# An antibody Fv at the surface of a DksA/TraR zinc finger

The starting design was an antibody Fv whose heavy and light chains both reached onto a loop-rich patch of its target, a DksA/TraR C4-type zinc finger domain-containing protein. None of these binders was made or tested, so every structure and outcome is a computed prediction.

Target sequence: MVNHRTIEDRNTTLSVEDFAALRENLHEQRLFRQEQLLHLSAAATTRADALLDQRAAAQTEVRVKLAASARMVLADVEAALARMDQGRYGTCHLCRGPIARERLMIVPQARYCARCQQVREAGR

Starting design: VH: QVQLQQWGAGLLKPSETLSLTCAVYGGSVRRNVRSWIRQPPGKGLEWIGEINRQLRTNYNPSLKSRVTMSVDTSKNQFSLKVSSVTAADTAVYFCARGRSDDPAMDVWGKGTTVTVSS VL: QSVLTQPPSASGTPGQRVSISCSGSSSNTDDIFVWWYQQLPGTAPKLLIFLNKKRPSGVPDRFSGSKSGTSASLAISGLRSEDEADYYCAAIDEINDLIVFGTGTKVTVL

In silico complex, binder last:
């Protein structure tokens, strides 16, 4: 009961249109990363067939790094979609306050508000 | 200096609703995340959930179907309800207040012992 | 659901140093920040360490926190009889956006 009135009063709530746009963006990112990982897996199979090519060692290292990066982004995107499905999207995981709309429009998978993202990066 | 005082019924029968209240003194209930934590006898701490400054709730999934948290700003209080209790809900229940900048619970109530009869 | 594993007990004699580990059992747990709580017998928990190593006002500097990779640790140097308590780590479950407490460690002063 109390939750809905206060959220609307502070104008930190994402609109229905905002959620739809963010969900579509996250879905497109998920599809892109899934396809990227399939292509990187296919390249690994091709590399196994071309092991006699010594240039492939450098390409293998790049492929491994790209695949690791893609898996990290994919995991964050899937977690963000799950938060939307569960009604938890848009709350900072550290300070527990709202993530600004403008930040979510740029980084829809964000878990932290801008301030807390800086705190988290400084603590690494 | 902020202090929390908590109260509620300590003896319940199975299927009843647990209702606890936490009053904030020396600060505003509106300024921080409000949390409830429980501790069964001889066991560890279990986070029940929180209600943030925007009044959004976040509950432990294992309890979510039975838990409701609320804030009464006119009384400077926040509350916990747990429906359909069983003996497994027997515990000491603590209210706590979070910091503004991280999830640390820096002020705690003294706890309320809740016993659900068998 | 995520579990933060701590040893069930630790002990030492007065003046010794005792360390308590805290480790996650799943990939869901944020491995960057850990919080520590002390619970004296019959009392509410008290915040001891926040953001891995910061001490709130009033916490003696013989309590220290550290984190290295996936492992977090609380150390109590100059152990005293009043340190006999239960100690809990806590962290964020990044996937489910909830707070997870560790399994708890009972520190005994011999």
């Amino acid at each position: 009961m109390v939750n809905h009135r206060t959220i609307e009063d502070r104008n930190t709530t994402l609109s229905v249109e905002d959620f739809a746009a963010l969900r579509e963006n996250l879905h497109e990112q998920r599809l892109f990363r899934q396809e990227q990982l399939l292509h990187l897996s296919a390249a690994a199979t091709t590399r196994a067939d071309a092991l006699l090519d010594q240039r492939a060692a450098a390409q293998t290292e790049v492929r491994v790094k790209l695949a690791a990066s893609a898996r990290m982004v994919l995991a964050d995107v899937e977690a963000a979609l799950a938060r939307m499905d569960q009604g938890r999207y848009g709350t900072c995981h550290l300070c527990r306050g709202p993530i600004a709309r403008e930040r979510l429009m740029i980084v829809p998978q964000a878990r932290y508000c801008a301030r807390c993202q800086q705190v988290r990066e400084a603590g690494r | 200096q902020v202090q929390l005082q908590q109260w509620g019924a300590g003896l319940l029968k199975p299927s009843e609703t647990l209702s606890l209240t936490c009053a904030v003194y020396g600060g505003s209930v509106r300024r921080n995340v409000r949390s409830w934590i429980r501790q069964p006898p001889g066991k560890g701490l279990e986070w029940i959930g929180e209600i943030n400054r925007q009044l959004r709730t976040n509950y432990n999934p294992s309890l979510k179907s039975r838990v409701t948290m609320s804030v009464d700003t006119s009384k400077n209080q926040f509350s916990l309800k747990v429906s359909s209790v069983t003996a497994a809900d027997t515990a000491v229940y603590f209210c706590a207040r979070g910091r503004s900048d991280d999830p640390a619970m820096d002020v705690w109530g003294k706890g309320t012992t809740v016993t659900v009869s068998s | 659901q995520s579990v933060l594993t701590q040893p069930p007990s630790a002990s030492g004699t007065p003046g010794q140093r005792v360390s308590i580990s805290c480790s996650g059992s799943s990939s869901n747990t944020d491995d960057i920040f850990v919080w520590w709580y002390q619970q004296l017998p019959g009392t509410a928990p008290k915040l001891l360490i926040f953001l891995n190593k910061k001490r709130p006002s009033g916490v003696p500097d013989r309590f220290s926190g550290s984190k290295s990779g996936t492992s977090a640790s609380l150390a109590i140097s100059g152990l005293r009889s009043e340190d006999e308590a239960d100690y809990y780590c806590a962290a964020i479950d990044e996937i489910n956006d909830l707070i997870v407490f560790g399994t708890g460690t009972k520190v005994t002063v011999l």

Numbering runs sequentially along each chain, without an antibody scheme, and residues with no chain label belong to the target.

Target R96 sat among heavy-chain V33, E50, N52 and P103 and light-chain D97. Nearby, target L94 nestled against heavy-chain D102 and P103 and light-chain W35, L51 and I92. The binder also touched the target's R88, R111, R115 and R120.

## Around target R96

For the heavy-chain E50H/Q54G design, binding probably deteriorated sharply. Heavy-chain E50 had formed a salt bridge with R96, and heavy-chain Q54 had rested on P98. Histidine cannot supply a negative charge and glycine has no side chain to pack, so either replacement could have contributed. The complex was too uncertain to interpret, and the start remained the incumbent, the best design so far.

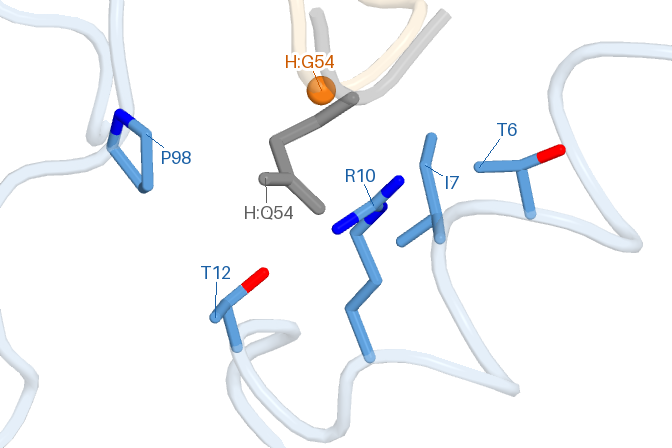
Heavy-chain Q54G overlaid on the incumbent's pose, with the old residue gray, the new one orange, and target residues including R10 and P98 blue. Here and below, any dashes link polar atoms that lie close in one sampled model; the text counts only contacts that most of the models share.

Carrying light-chain D97R, the binder was predicted to bind far worse than the incumbent. This CDR-L3 aspartate had lain against R88 and H93 while holding R96 through a salt bridge and a backbone hydrogen bond. No reliable placement emerged, but a positive charge between target arginines would plausibly be repelled.

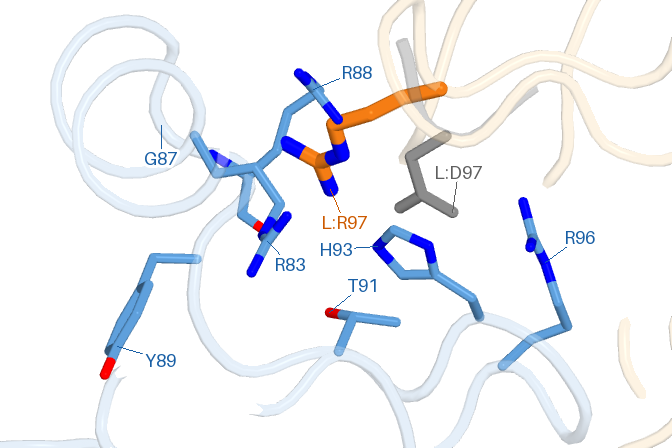
Light-chain D97R overlaid on the incumbent's pose, beside target R88, H93 and R96.

## The CDR3 loops at target R111 and R115

The modelled interaction of the light-chain E94P design lost strength against the incumbent. The glutamate had leaned on R111, made a backbone hydrogen bond to it and hydrogen-bonded to Y112. Proline removes the carboxylate and constrains the backbone. Either might have unsettled CDR-L3, though the new contacts could not be established.

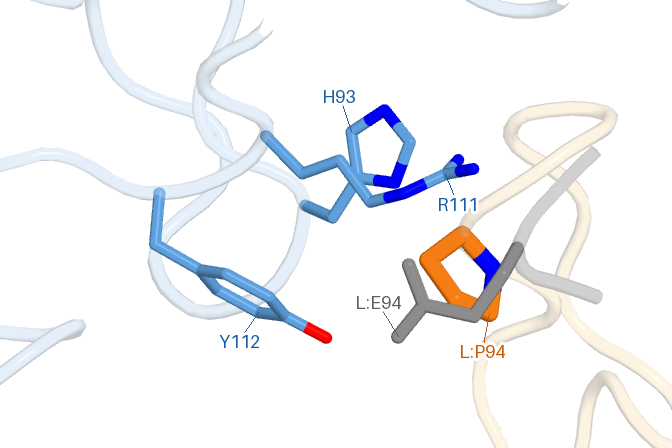
Light-chain E94P overlaid on the incumbent's pose, near target H93, R111 and Y112.

Bearing heavy-chain D101Y, the binder was expected to bind much less strongly. The aspartate in CDR-H3 had paired with R115, a salt bridge that neutral tyrosine cannot make. With no dependable pose to inspect, the missing charge was a reasonable suspect.

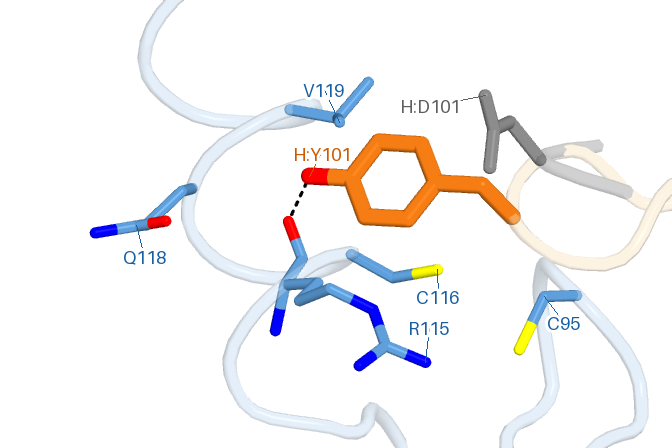
Heavy-chain D101Y with target C95, R115 and V119.

## Along CDR-H2 and CDR-H1

In silico, heavy-chain Q54F lowered affinity substantially. The CDR-H2 glutamine had lain against P98, whereas the phenylalanine design found no convincing fit. Aromatic rings often pack well on proline, but this one may have been too bulky or too nonpolar for its surroundings.

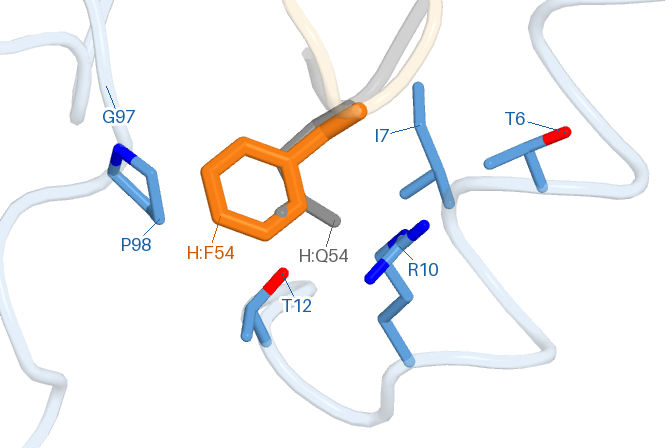
Heavy-chain Q54F overlaid on the incumbent's pose, near target R10, G97 and P98.

Heavy-chain L55P likely disfavored complex formation. The leucine had made no lasting contact with the target, and the new design's placement was uncertain, so contacts did not explain the loss. Proline may have distorted CDR-H2 between heavy-chain Q54 and R56, both of which touched the target.

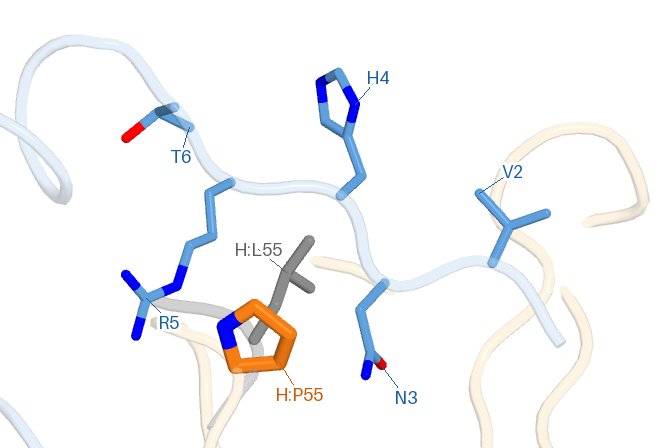
Heavy-chain L55P with target residues V2 through T6.

With heavy-chain R30E, binding probably deteriorated. This CDR-H1 arginine had no consistent target partner, and the glutamate design yielded no trustworthy pose, leaving the cause unclear. Adding negative charge was evidently not enough in itself, even against an arginine-rich site.

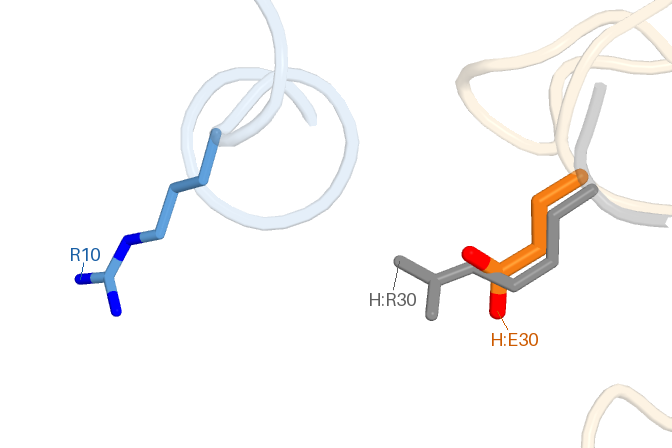
Heavy-chain R30E with target R10.

## The target helix and neighboring L94

Carrying heavy-chain D101W, the binder bound far worse in the models than the incumbent, still the starting design. Tryptophan, like tyrosine, removed the charge that had paired with R115, and the binding arrangement again became doubtful. Both results suggested a need for a small acidic residue, although neither separated lost charge from added bulk.

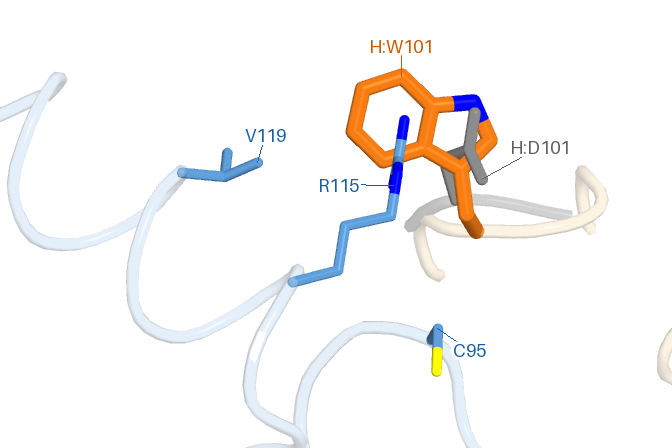
Heavy-chain D101W overlaid on the incumbent's pose, beside target C95, R115 and V119.

With heavy-chain D102W/light-chain F33V, the computed interaction lost a great deal of strength. The aspartate had touched L94, while the CDR-L1 phenylalanine had covered V119 and R120. Tryptophan could have crowded the former spot and valine left the latter underfilled, but the complex was poorly defined and neither replacement was tried alone.

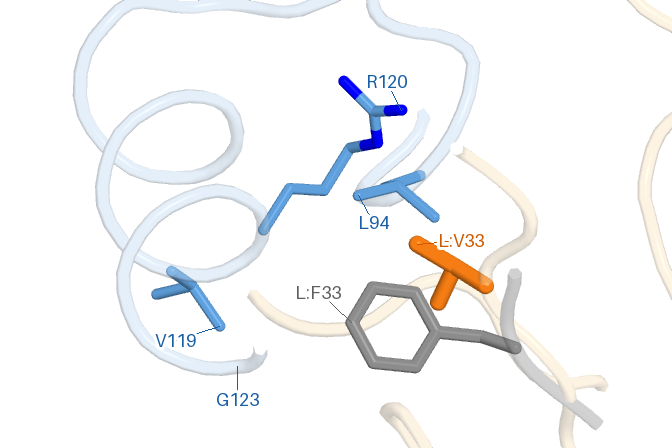
Light-chain F33V with target L94, V119 and R120.

## CDR-L3 and CDR-H2 against the target loops

Bearing light-chain E94D, the binder was predicted to bind more strongly. Aspartate preserved the backbone hydrogen bond to R111 and the hydrogen bond to Y112. Packing against R111 gave way to a salt bridge, and both backbone and side chain now hydrogen-bonded to H93. Shortening the side chain by one methylene apparently positioned the same charge better. This design became the incumbent.

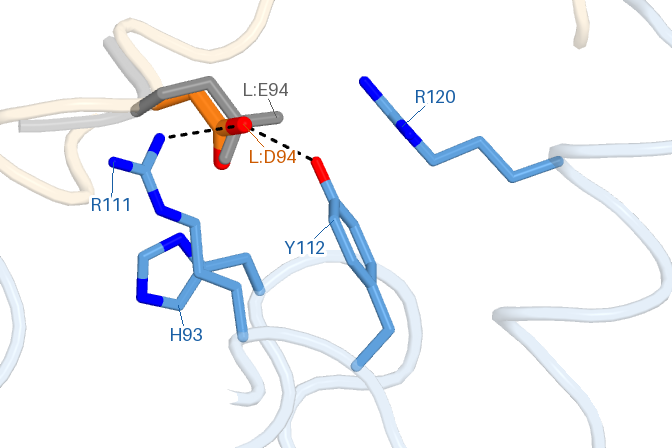
Light-chain E94D with target H93, R111 and Y112.

In silico, heavy-chain N52Q/light-chain N28I lowered affinity. Heavy-chain N52 had hydrogen-bonded to the backbone of R96, but the longer glutamine only grazed T91 and R96. Light-chain position 28 made no persistent contact either way. Among other shifts, light-chain D31 gained a salt bridge with R120, while light-chain D94 lost its backbone bond to H93. The lost hydrogen bonds offered a possible explanation, without singling out either replacement, and both were dropped.

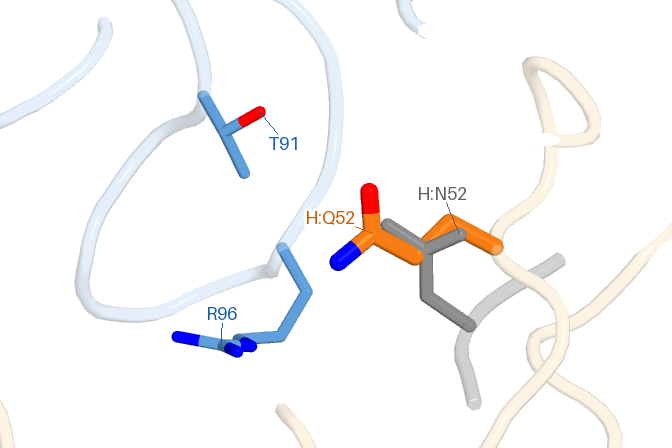
Heavy-chain N52Q with target T91 and R96.

## CDR-H3 between target L94 and R96

Heavy-chain P103M likely left complex formation about the same. Proline had touched both L94 and R96, while methionine kept only R96. Elsewhere, heavy-chain R56 engaged R88 and light-chain D31 paired with R120, but heavy-chain Q54 left P98 and light-chain I32 left R120. These shifts may have cancelled out, and the incumbent stayed.

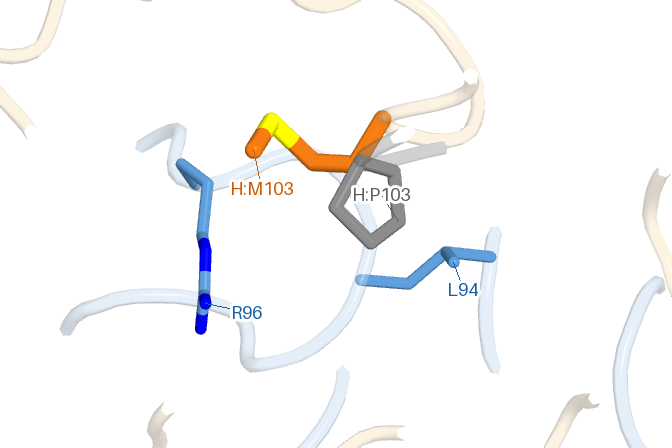
Heavy-chain P103M with target L94 and R96.

For the heavy-chain P103N design, binding probably improved. Asparagine likewise kept only the R96 contact, while heavy-chain D101 gained packing against R115. A compact polar residue may have let CDR-H3 settle more favorably than rigid proline or long methionine, although its own contacts did not explain the advantage. The replacement joined light-chain E94D in the incumbent.

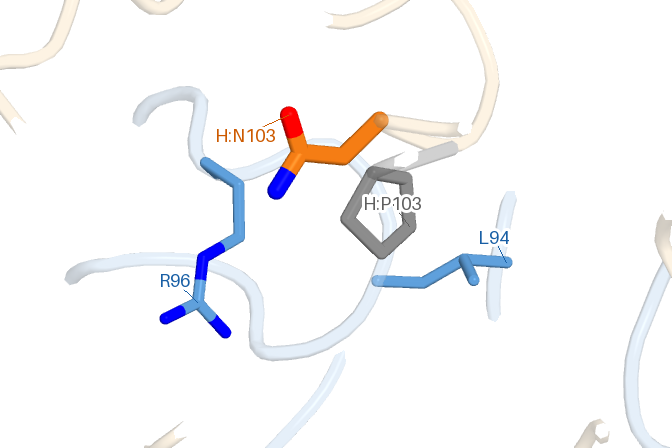
Heavy-chain P103N with target L94 and R96.

## The edge near target R88

Carrying heavy-chain N58L/light-chain D93E, the binder was expected to bind better than the incumbent. The leucine merely brushed R88 and R96, as asparagine had, and the glutamate acquired only a faint contact with H93.

More changed around them. Heavy-chain N103 reached C95, light-chain I95 made a backbone hydrogen bond to R88, and the salt bridge from light-chain D94 to R111, not seen in every model, reappeared. Meanwhile, light-chain D94 lost its bond to Y112, and light-chain D97 lost its H93 packing and R96 salt bridge. The benefit may therefore have come from a resettling of the interface. Both replacements were kept, with neither individually credited.

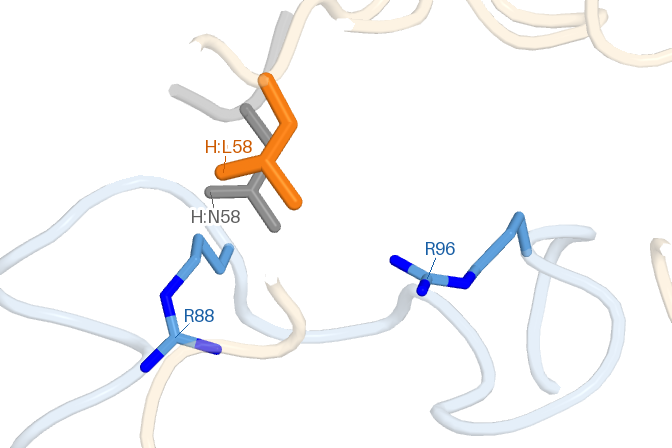
Heavy-chain N58L with target R88 and R96.

The modelled interaction of the heavy-chain Q54I/R56M design roughly kept the incumbent's strength. Isoleucine rested on P98 as glutamine had, suggesting that phenylalanine's earlier problem was size or shape rather than lost polarity. Methionine traded arginine's hydrogen bonds to T91 and the Y89 backbone for packing against R88. This more hydrophobic pair seemed tolerated but was not carried forward.

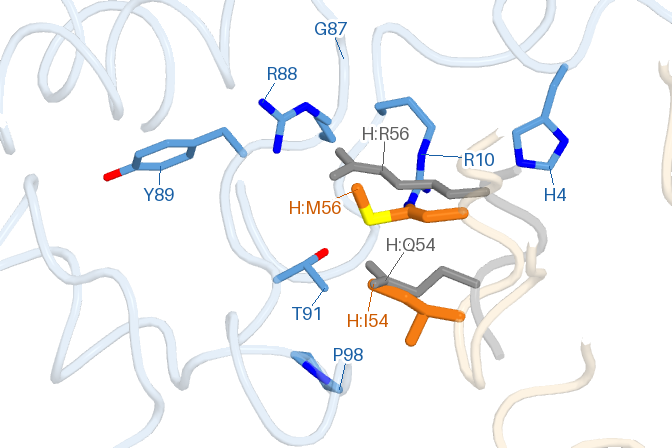
Heavy-chain Q54I/R56M with target R88, Y89, T91 and P98.

## The whole interface

The best design combined heavy-chain N58L/P103N with light-chain D93E/E94D. It was predicted to bind far better than the start, with a confidently modelled interface.

Final design: VH: QVQLQQWGAGLLKPSETLSLTCAVYGGSVRRNVRSWIRQPPGKGLEWIGEINRQLRTLYNPSLKSRVTMSVDTSKNQFSLKVSSVTAADTAVYFCARGRSDDNAMDVWGKGTTVTVSS VL: QSVLTQPPSASGTPGQRVSISCSGSSSNTDDIFVWWYQQLPGTAPKLLIFLNKKRPSGVPDRFSGSKSGTSASLAISGLRSEDEADYYCAAIEDINDLIVFGTGTKVTVL

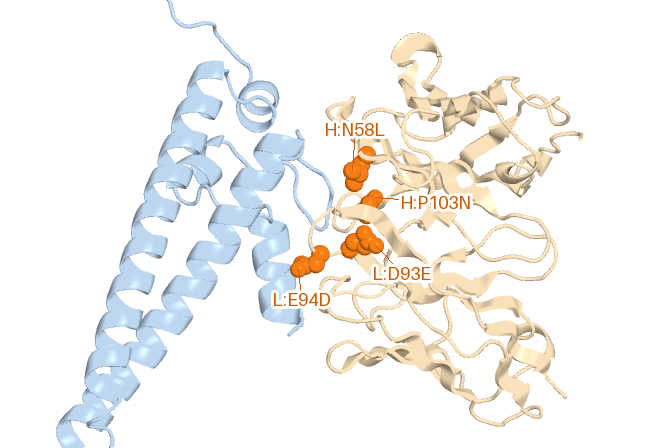
The final complex, with the target pale blue, the binder pale orange and side chains that differ from the start as orange spheres.

The predictions favored acidic side chains placed directly against target arginines: heavy-chain E50 at R96, heavy-chain D101 at R115, light-chain D94 at R111 and light-chain D97 between R88 and R96. Reach appeared to matter too, since aspartate outperformed glutamate at light-chain 94. Alongside these charges, light-chain F33, W35, L51 and I92 gave L94 a hydrophobic seat, with the phenylalanine also covering V119 and R120.

Near R96, the favored design used asparagine at heavy-chain 52 for a hydrogen bond to the target backbone, and at heavy-chain 103 for packing. A medium-sized side chain at heavy-chain 54 suited P98, while heavy-chain L58 and light-chain E93 were supported only as a pair.

The predictions argued against a positive charge at light-chain 97, large aromatics at heavy-chain 54 or 101, proline at heavy-chain 55 or light-chain 94, and glutamate at heavy-chain 30. Overall, they favored carboxylates with a specific arginine partner, arranged around a hydrophobic contact with target L94.